Biochemist: A tryptophan on a target helix sits amid the binder's contacts, with more aromatic rings beside it and charged residues along one side. The target is a VRR-NUC domain-containing protein from Eubacteriales, and our design is a 68-residue minibinder.

The target sequence is: MLTIKESQEQAWLFQWAGYYEQRFPELRLLFHVPNGGRREKREAASLKRQGVKAGVPDLVLPSPHGGYCGLYIELKAGKNKTSKEQDEWIELLKEQGYFVTVCYGWREAADTIENYLMQPRTTILKNIS

The starting binder is: SRRQRELLREMREVLRELRRRPYSEELYERFDELAEEFHEAGGSVYDPELLDIMFEVYEVQREAKRAQ

Modelled complex:
Amino acid sequence: MLTIKESQEQAWLFQWAGYYEQRFPELRLLFHVPNGGRREKREAASLKRQGVKAGVPDLVLPSPHGGYCGLYIELKAGKNKTSKEQDEWIELLKEQGYFVTVCYGWREAADTIENYLMQPRTTILKNIS
Amino acid sequence: SRRQRELLREMREVLRELRRRPYSEELYERFDELAEEFHEAGGSVYDPELLDIMFEVYEVQREAKRAQ
Repeated sequence: MLTIKESQEQAWLFQWAGYYEQRFPELRLLFHVPNGGRREKREAASLKRQGVKAGVPDLVLPSPHGGYCGLYIELKAGKNKTSKEQDEWIELLKEQGYFVTVCYGWREAADTIENYLMQPRTTILKNIS
Repeated sequence: SRRQRELLREMREVLRELRRRPYSEELYERFDELAEEFHEAGGSVYDPELLDIMFEVYEVQREAKRAQ
């Protein structure tokens, strides 16, 4: 679960994505991953059984650019640090060929996404033929 | 609300200063503080005037980074 400040930053990032979608159509693919966390134990256990996992980065852009398979962003507000679980997920995802980074605030995340999308598309097989 | 409108006006003043001094970390921090106060005062994250100012701040920052 995002903190209140992180939820605000995330909301502003998605407003930015909508505003810039005509410039970068791939922004339609940006989405938020629900994280486990600060919920009642019964609800958390049910969501965990349904595949919710703690530490997964908050944001995914499954559009391959710059030789990467896609982009994951852990969005932080203020000076919050990544947890051990987040660090483990970041390393596992990097090993799979994703660009993974931590961003502080929505403007840094937006800049990161824009720079990522400005790279050439990664050459991969498409699931359309 | 009057508090929300005062905060939007202050945000526009910070934006004006950012256009003169686009490398000032203090001004970006001040803008972020005002945006948080706007929300705490009951202002919507989707307020169209807030969003307009926020995207102009983003453009100032982006242009400054590209000019380096």

How do they meet?

Structural biologist: That tryptophan is W12, and binder residues A35, V45, L50 and M54 gather around it. The binder's third helix lays F55 and Y58 against target W16 and W106, while binder D32, R62 and K65 form salt bridges with target R107, E114 and D111, respectively. All structures and binding effects here are computed from models, not measured.

Biochemist: Is the V57Y+K65N mutant a stronger binder than the starting design, or a weaker one?

Structural biologist: A far weaker one, by prediction. Binder V57 rests against target R107 and K65 pairs with target D111, but the mutant cannot be placed reliably. Crowding by tyrosine or loss of the charge pair could be responsible.

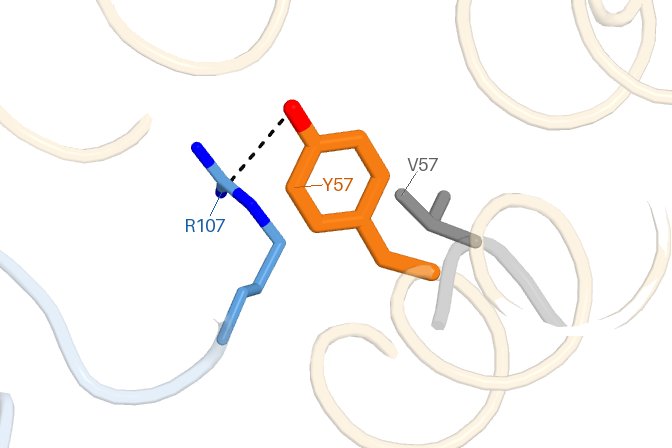
V57Y beside target R107, with the old side chain gray, the new one orange and target residues blue. Here and below, any dashes link polar atoms that lie close in one sampled model; some don't hold up in repeat predictions, and the text doesn't count them.

Biochemist: Which direction does binding move with S44D+E56Q?

Structural biologist: Nowhere; the prediction stays about flat. Neither position 44 in the binder's loop nor 56 in its third helix keeps a steady hold on the target, before or after. The starting design stays.

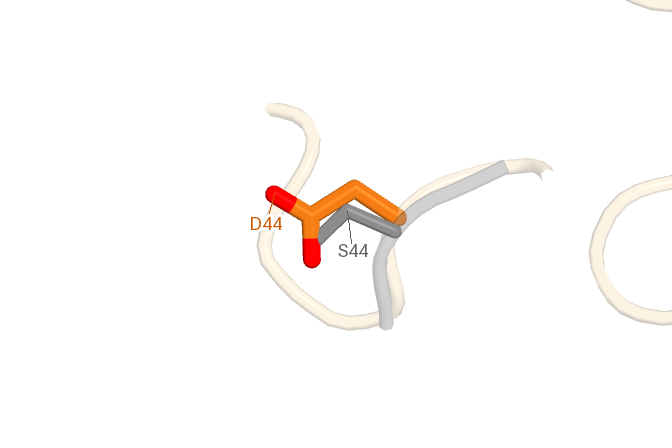
S44D, with no target residue near enough to draw.

Biochemist: Does D32T+K65T strengthen or weaken the complex?

Structural biologist: It greatly weakens the modelled complex. The salt bridges to target R107 and D111 both disappear, as does binder H39's hydrogen bond to target Q8. Short, neutral threonines presumably cannot replace those charges, though I can't divide the blame between them.

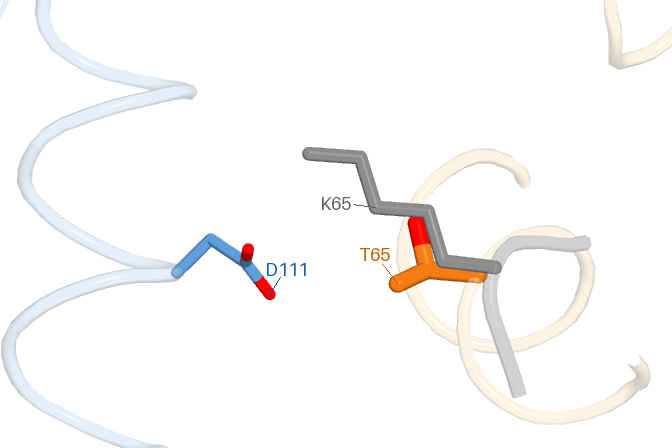
K65T beside target D111.

Biochemist: Which better describes M54F, a stronger binder or a weaker one?

Structural biologist: Much weaker, the prediction says. Binder M54, on the third helix, fits against target W12 and W106, and with phenylalanine no dependable arrangement emerges. A rigid ring may be too bulky for that space.

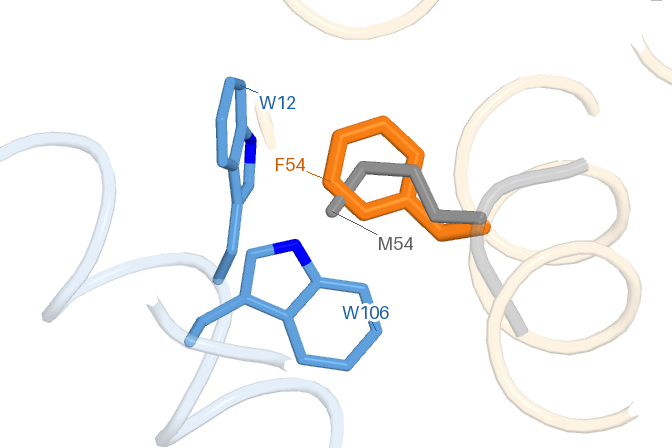
M54F with target W12 and W106.

Biochemist: Which way does binding go with E36N+M54L?

Structural biologist: Upward in the model, so both mutations carry forward. Binder L54 still touches both tryptophans, while N36, on the second helix, gives up a salt bridge to target K5 and only grazes Q8. Binder Y58 adds contacts with target R107 and D111, and binder R62 gains a bridge to D111. Either mutation could account for the gain.

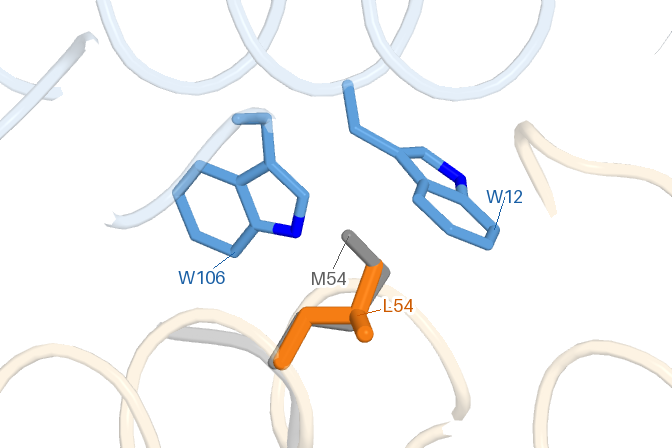
M54L with target W12 and W106.

Biochemist: Is the complex strengthened or weakened by Y58D?

Structural biologist: It is predicted to be severely weakened. Binder Y58 lies against target W16, Y20, W106, R107, A110 and D111, and hydrogen-bonds to E114. The mutant has no trustworthy placement. Aspartate probably leaves that broad surface uncovered while bringing negative charge near the target's acidic residues.

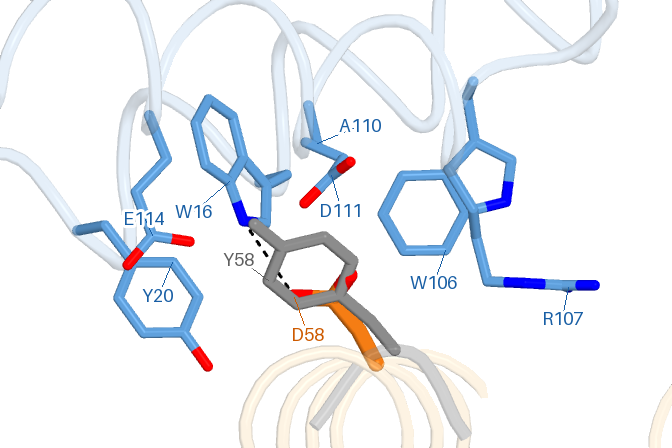
Y58D among target W16, Y20, W106 and E114.

Biochemist: Is Y46M stronger or weaker than the best design so far?

Structural biologist: Weaker, as modelled. In the binder's loop, Y46 covers target A11 and Q15, whereas methionine keeps only Q15. Binder Y58 and R62 also lose their contacts with target D111. The flat ring may seat the loop better.

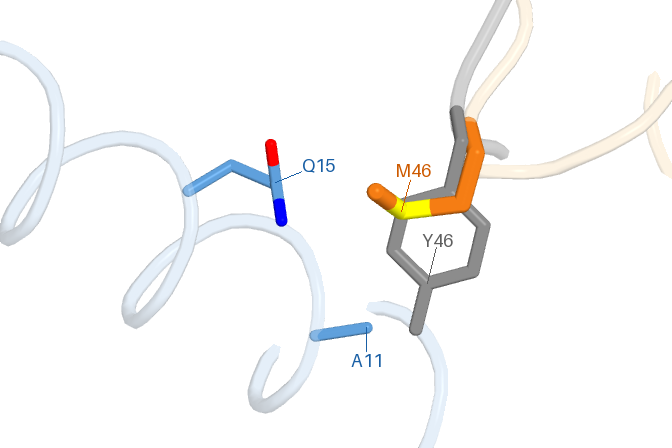
Y46M with target A11 and Q15.

Biochemist: Where does E59D take binding?

Structural biologist: Predicted binding hardly moves, so E59 stays. The shorter acid on the third helix retains the hydrogen bond to target Y20 but loses the packing against it and a salt bridge to target R23. Those extras appear dispensable.

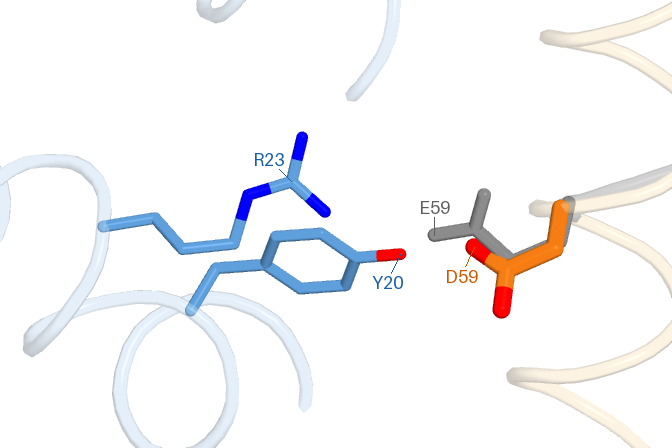
E59D with target Y20 and R23.

Biochemist: Does L54I strengthen the complex or weaken it?

Structural biologist: It weakens it sharply in the prediction. Both isomers touch target W12 and W106, so those contacts don't explain it, although binder R62 loses its links to target D111 and N115. Isoleucine branches close to the backbone, which may suit the helix and this niche less well.

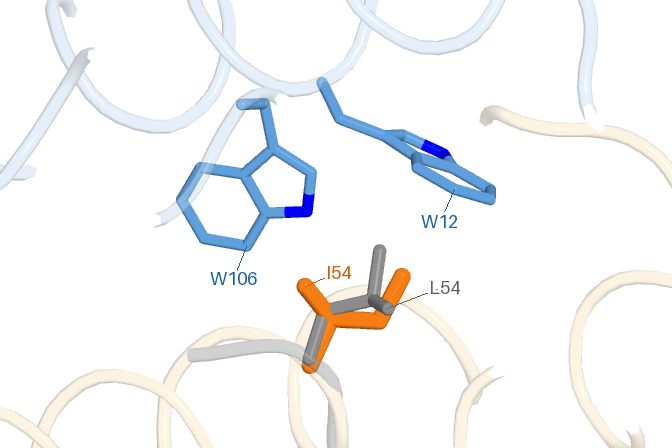
L54I with target W12 and W106.

Biochemist: Does H39Y+Y58Q make a stronger or a weaker binder?

Structural biologist: A far weaker one is expected. Binder H39, on the second helix, hydrogen-bonds to target Q8, and Y58 spans the target's aromatic patch. The mutant's position is too uncertain to describe new contacts. Losing the ring at 58 is a plausible cause, given Y58D, but H39Y may contribute.

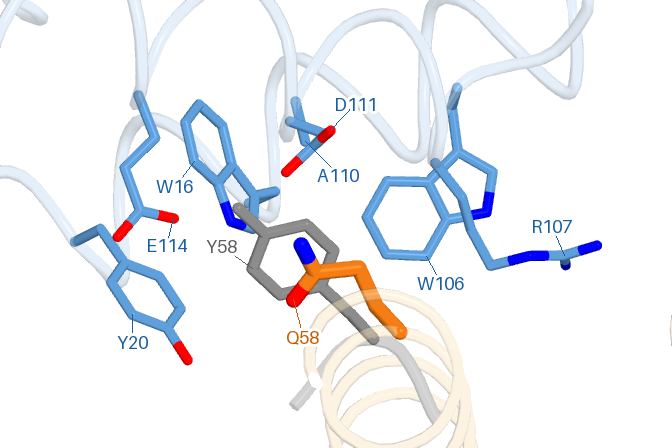
Y58Q among target W16, Y20, W106 and E114.

Biochemist: In which direction does R62H shift binding?

Structural biologist: Neither; computed binding is about level, and R62 is kept. The arginine forms salt bridges with target D111 and E114 and a hydrogen bond with N115. Histidine hydrogen-bonds to both acids and still leans on E114, suggesting that a polar partner is enough here.

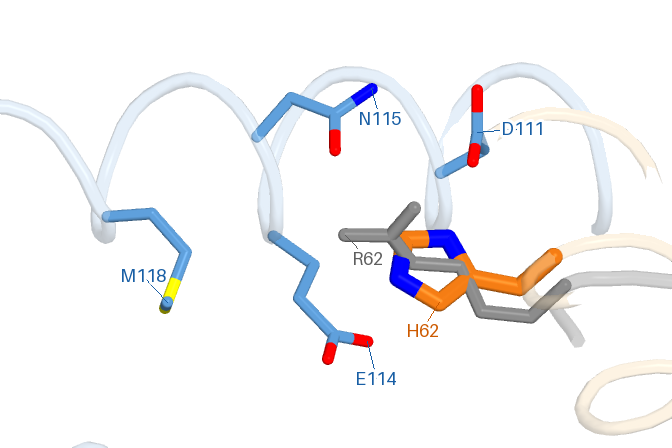
R62H with target D111, E114, N115 and M118.

Biochemist: Does D32Y+H39L tighten or loosen the complex?

Structural biologist: It loosens the predicted complex drastically, leaving no convincing placement. The new side chains can form neither binder D32's salt bridge to target R107 nor H39's hydrogen bond to target Q8. This pair alone can't tell us which change matters.

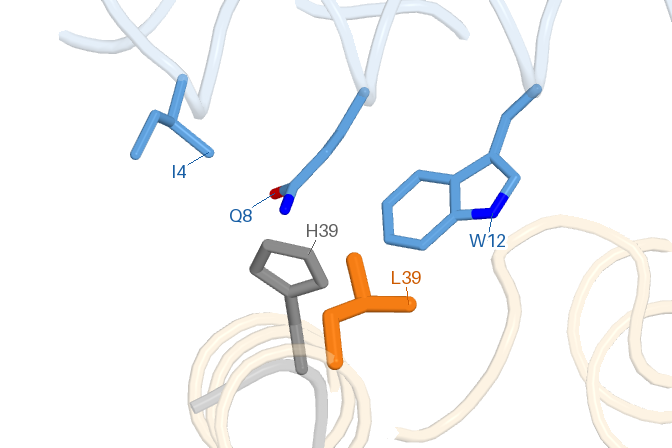
H39L with target I4, Q8 and W12.

Biochemist: Would you call V45F+Y46H stronger or weaker than the best design so far?

Structural biologist: Weaker, going by the model. Binder F45 adds contact with target A11 but loses valine's backbone hydrogen bond to target W12. Binder H46 trades packing on target A11 and Q15 for a hydrogen bond to Q15. Either change could unsettle the loop.

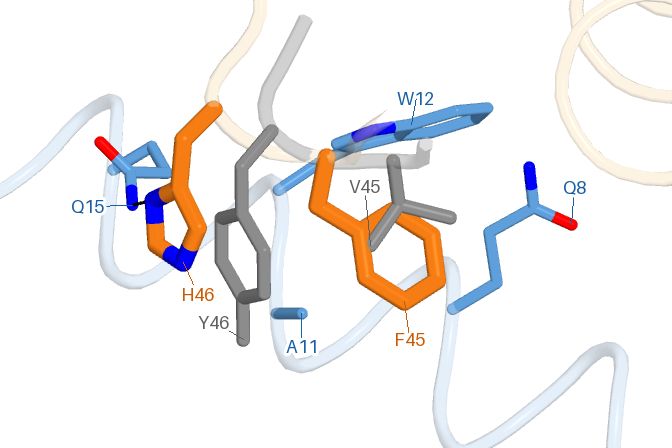
V45F+Y46H with target Q8, A11, W12 and Q15.

Biochemist: Does binding move up or down with F31E?

Structural biologist: It stays roughly flat in the prediction, and F31 remains. This second-helix residue only brushes target R107, and glutamate makes no lasting contact. That peripheral position probably explains why such different chemistry matters so little.

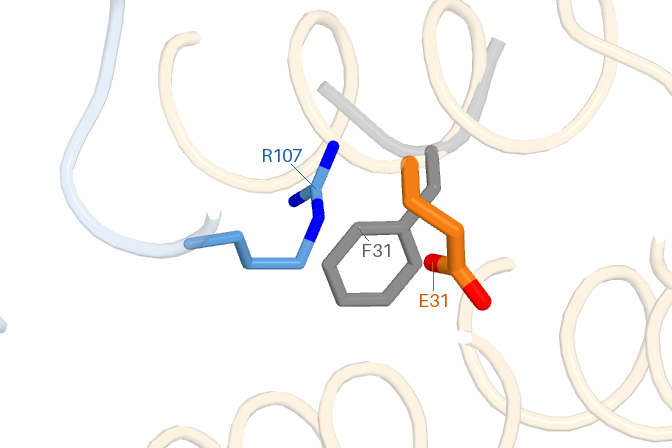
F31E near target R107.

Biochemist: Does V45L+Y58H strengthen or weaken the association?

Structural biologist: It is predicted to weaken it greatly. Binder L45 preserves valine's contacts, but H58 no longer reaches target W16, Y20, A110 or E114, despite a new hydrogen bond to D111. Binder L54 also loses target W106. I suspect the smaller ring, though the mutations aren't separated.

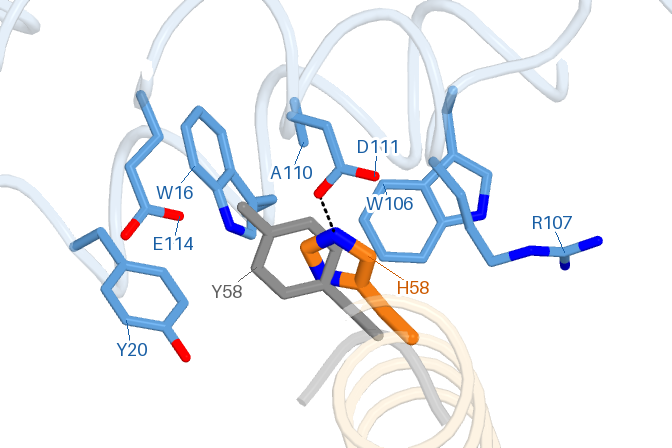
Y58H among target W16, Y20, W106, R107 and D111.

Biochemist: Is Y46W+R66Y a stronger binder or a weaker one?

Structural biologist: Much weaker, computationally. Binder W46 keeps target Q15 but loses A11, as methionine does. Near the binder's end, R66 only skims target E114, and tyrosine merely adds glancing contacts with N115 and M118. The extra bulk seems to buy no useful packing, but neither mutation can be singled out.

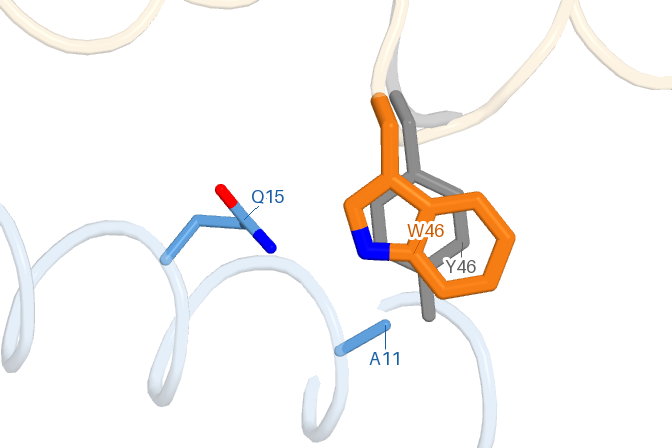
Y46W with target A11 and Q15.

Biochemist: Which way does binding move with H39L alone?

Structural biologist: Upward, by prediction, and it joins the best design so far. Leucine gives up the hydrogen bond to target Q8 but still lies against it and now reaches W12. Nonpolar contact with that tryptophan seems worth more than the bond. This also points to D32Y as the damaging partner in D32Y+H39L.

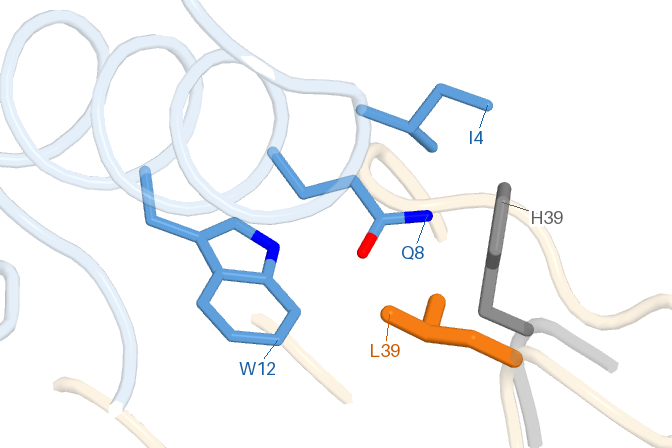
H39L beside target I4, Q8 and W12.

Biochemist: Does N36A strengthen or weaken the complex?

Structural biologist: It strengthens the modelled complex and is carried forward. Binder N36 has no steady partner, whereas alanine nestles against L2 and T3 in the target's N-terminal loop. Binder D32 and E40 also pick up target I4 and L2, respectively. A small, helix-friendly side chain may let that loop settle closer.

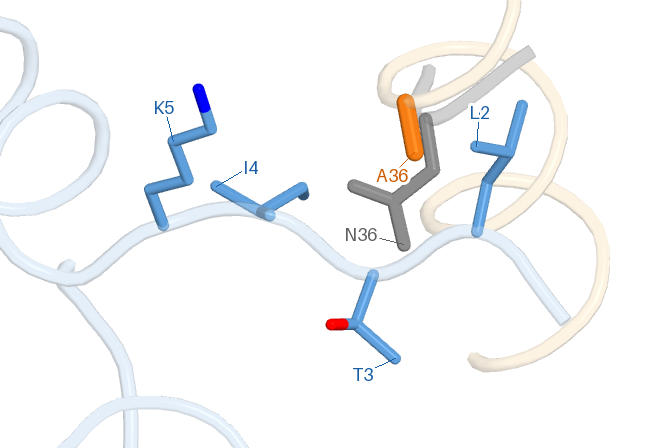
N36A with target L2, T3, I4 and K5.

Biochemist: Which describes Q61W, stronger or weaker than the best design so far?

Structural biologist: Neither; it is expected to bind about equally, so Q61 stays. On the third helix, tryptophan exchanges a hydrogen bond to target R107 for packing against R107, E108 and D111, while binder V57 loses its contact with R107. The gains and losses may cancel.

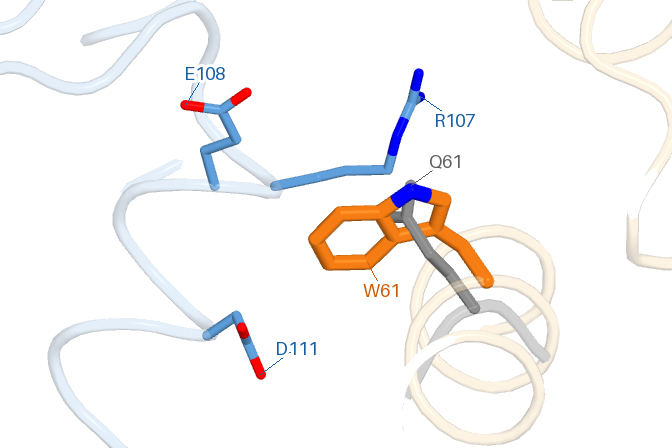
Q61W with target R107, E108 and D111.

Biochemist: Which design comes out best overall?

Structural biologist: The one carrying E36A+H39L+M54L relative to the start. Its predicted binding is far better, and its interface is modelled with confidence.

Its sequence is: SRRQRELLREMREVLRELRRRPYSEELYERFDELAAEFLEAGGSVYDPELLDILFEVYEVQREAKRAQ

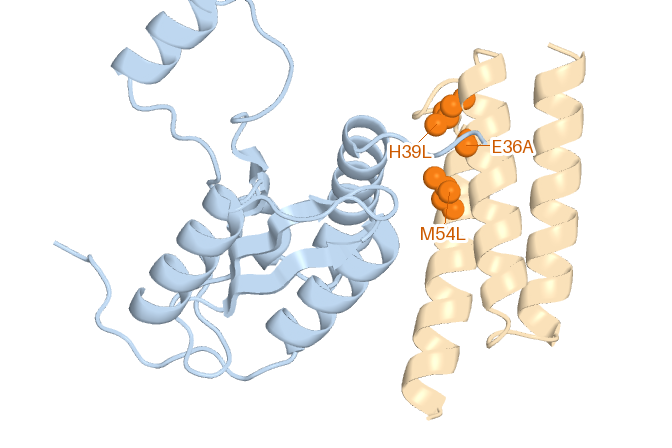
The final complex, with the target pale blue, the binder pale orange and the side chains from E36A+H39L+M54L as orange spheres.

Biochemist: So what does this target want from a binder?

Structural biologist: The predictions favor closely fitted nonpolar side chains around target W12, supplied by binder L39, V45, L50 and L54. Binder F55 and Y58 cover the neighboring aromatic patch, although F55 is never varied. They also favor tyrosine at binder position 46, against target A11 and Q15, and a small alanine at 36, beside the target's N-terminal loop.

Along the charged edge, they favor keeping binder D32 opposite target R107 and binder K65 opposite target D111, though that evidence comes from paired mutations. Binder positions 31, 44, 56, 59, 61 and 62 tolerate the substitutions tried. The changes to avoid, by these predictions, are phenylalanine or isoleucine at 54, replacing the tyrosine at 46, stripping the charges from 32 and 65 together, and exchanging Y58 for a smaller polar side chain.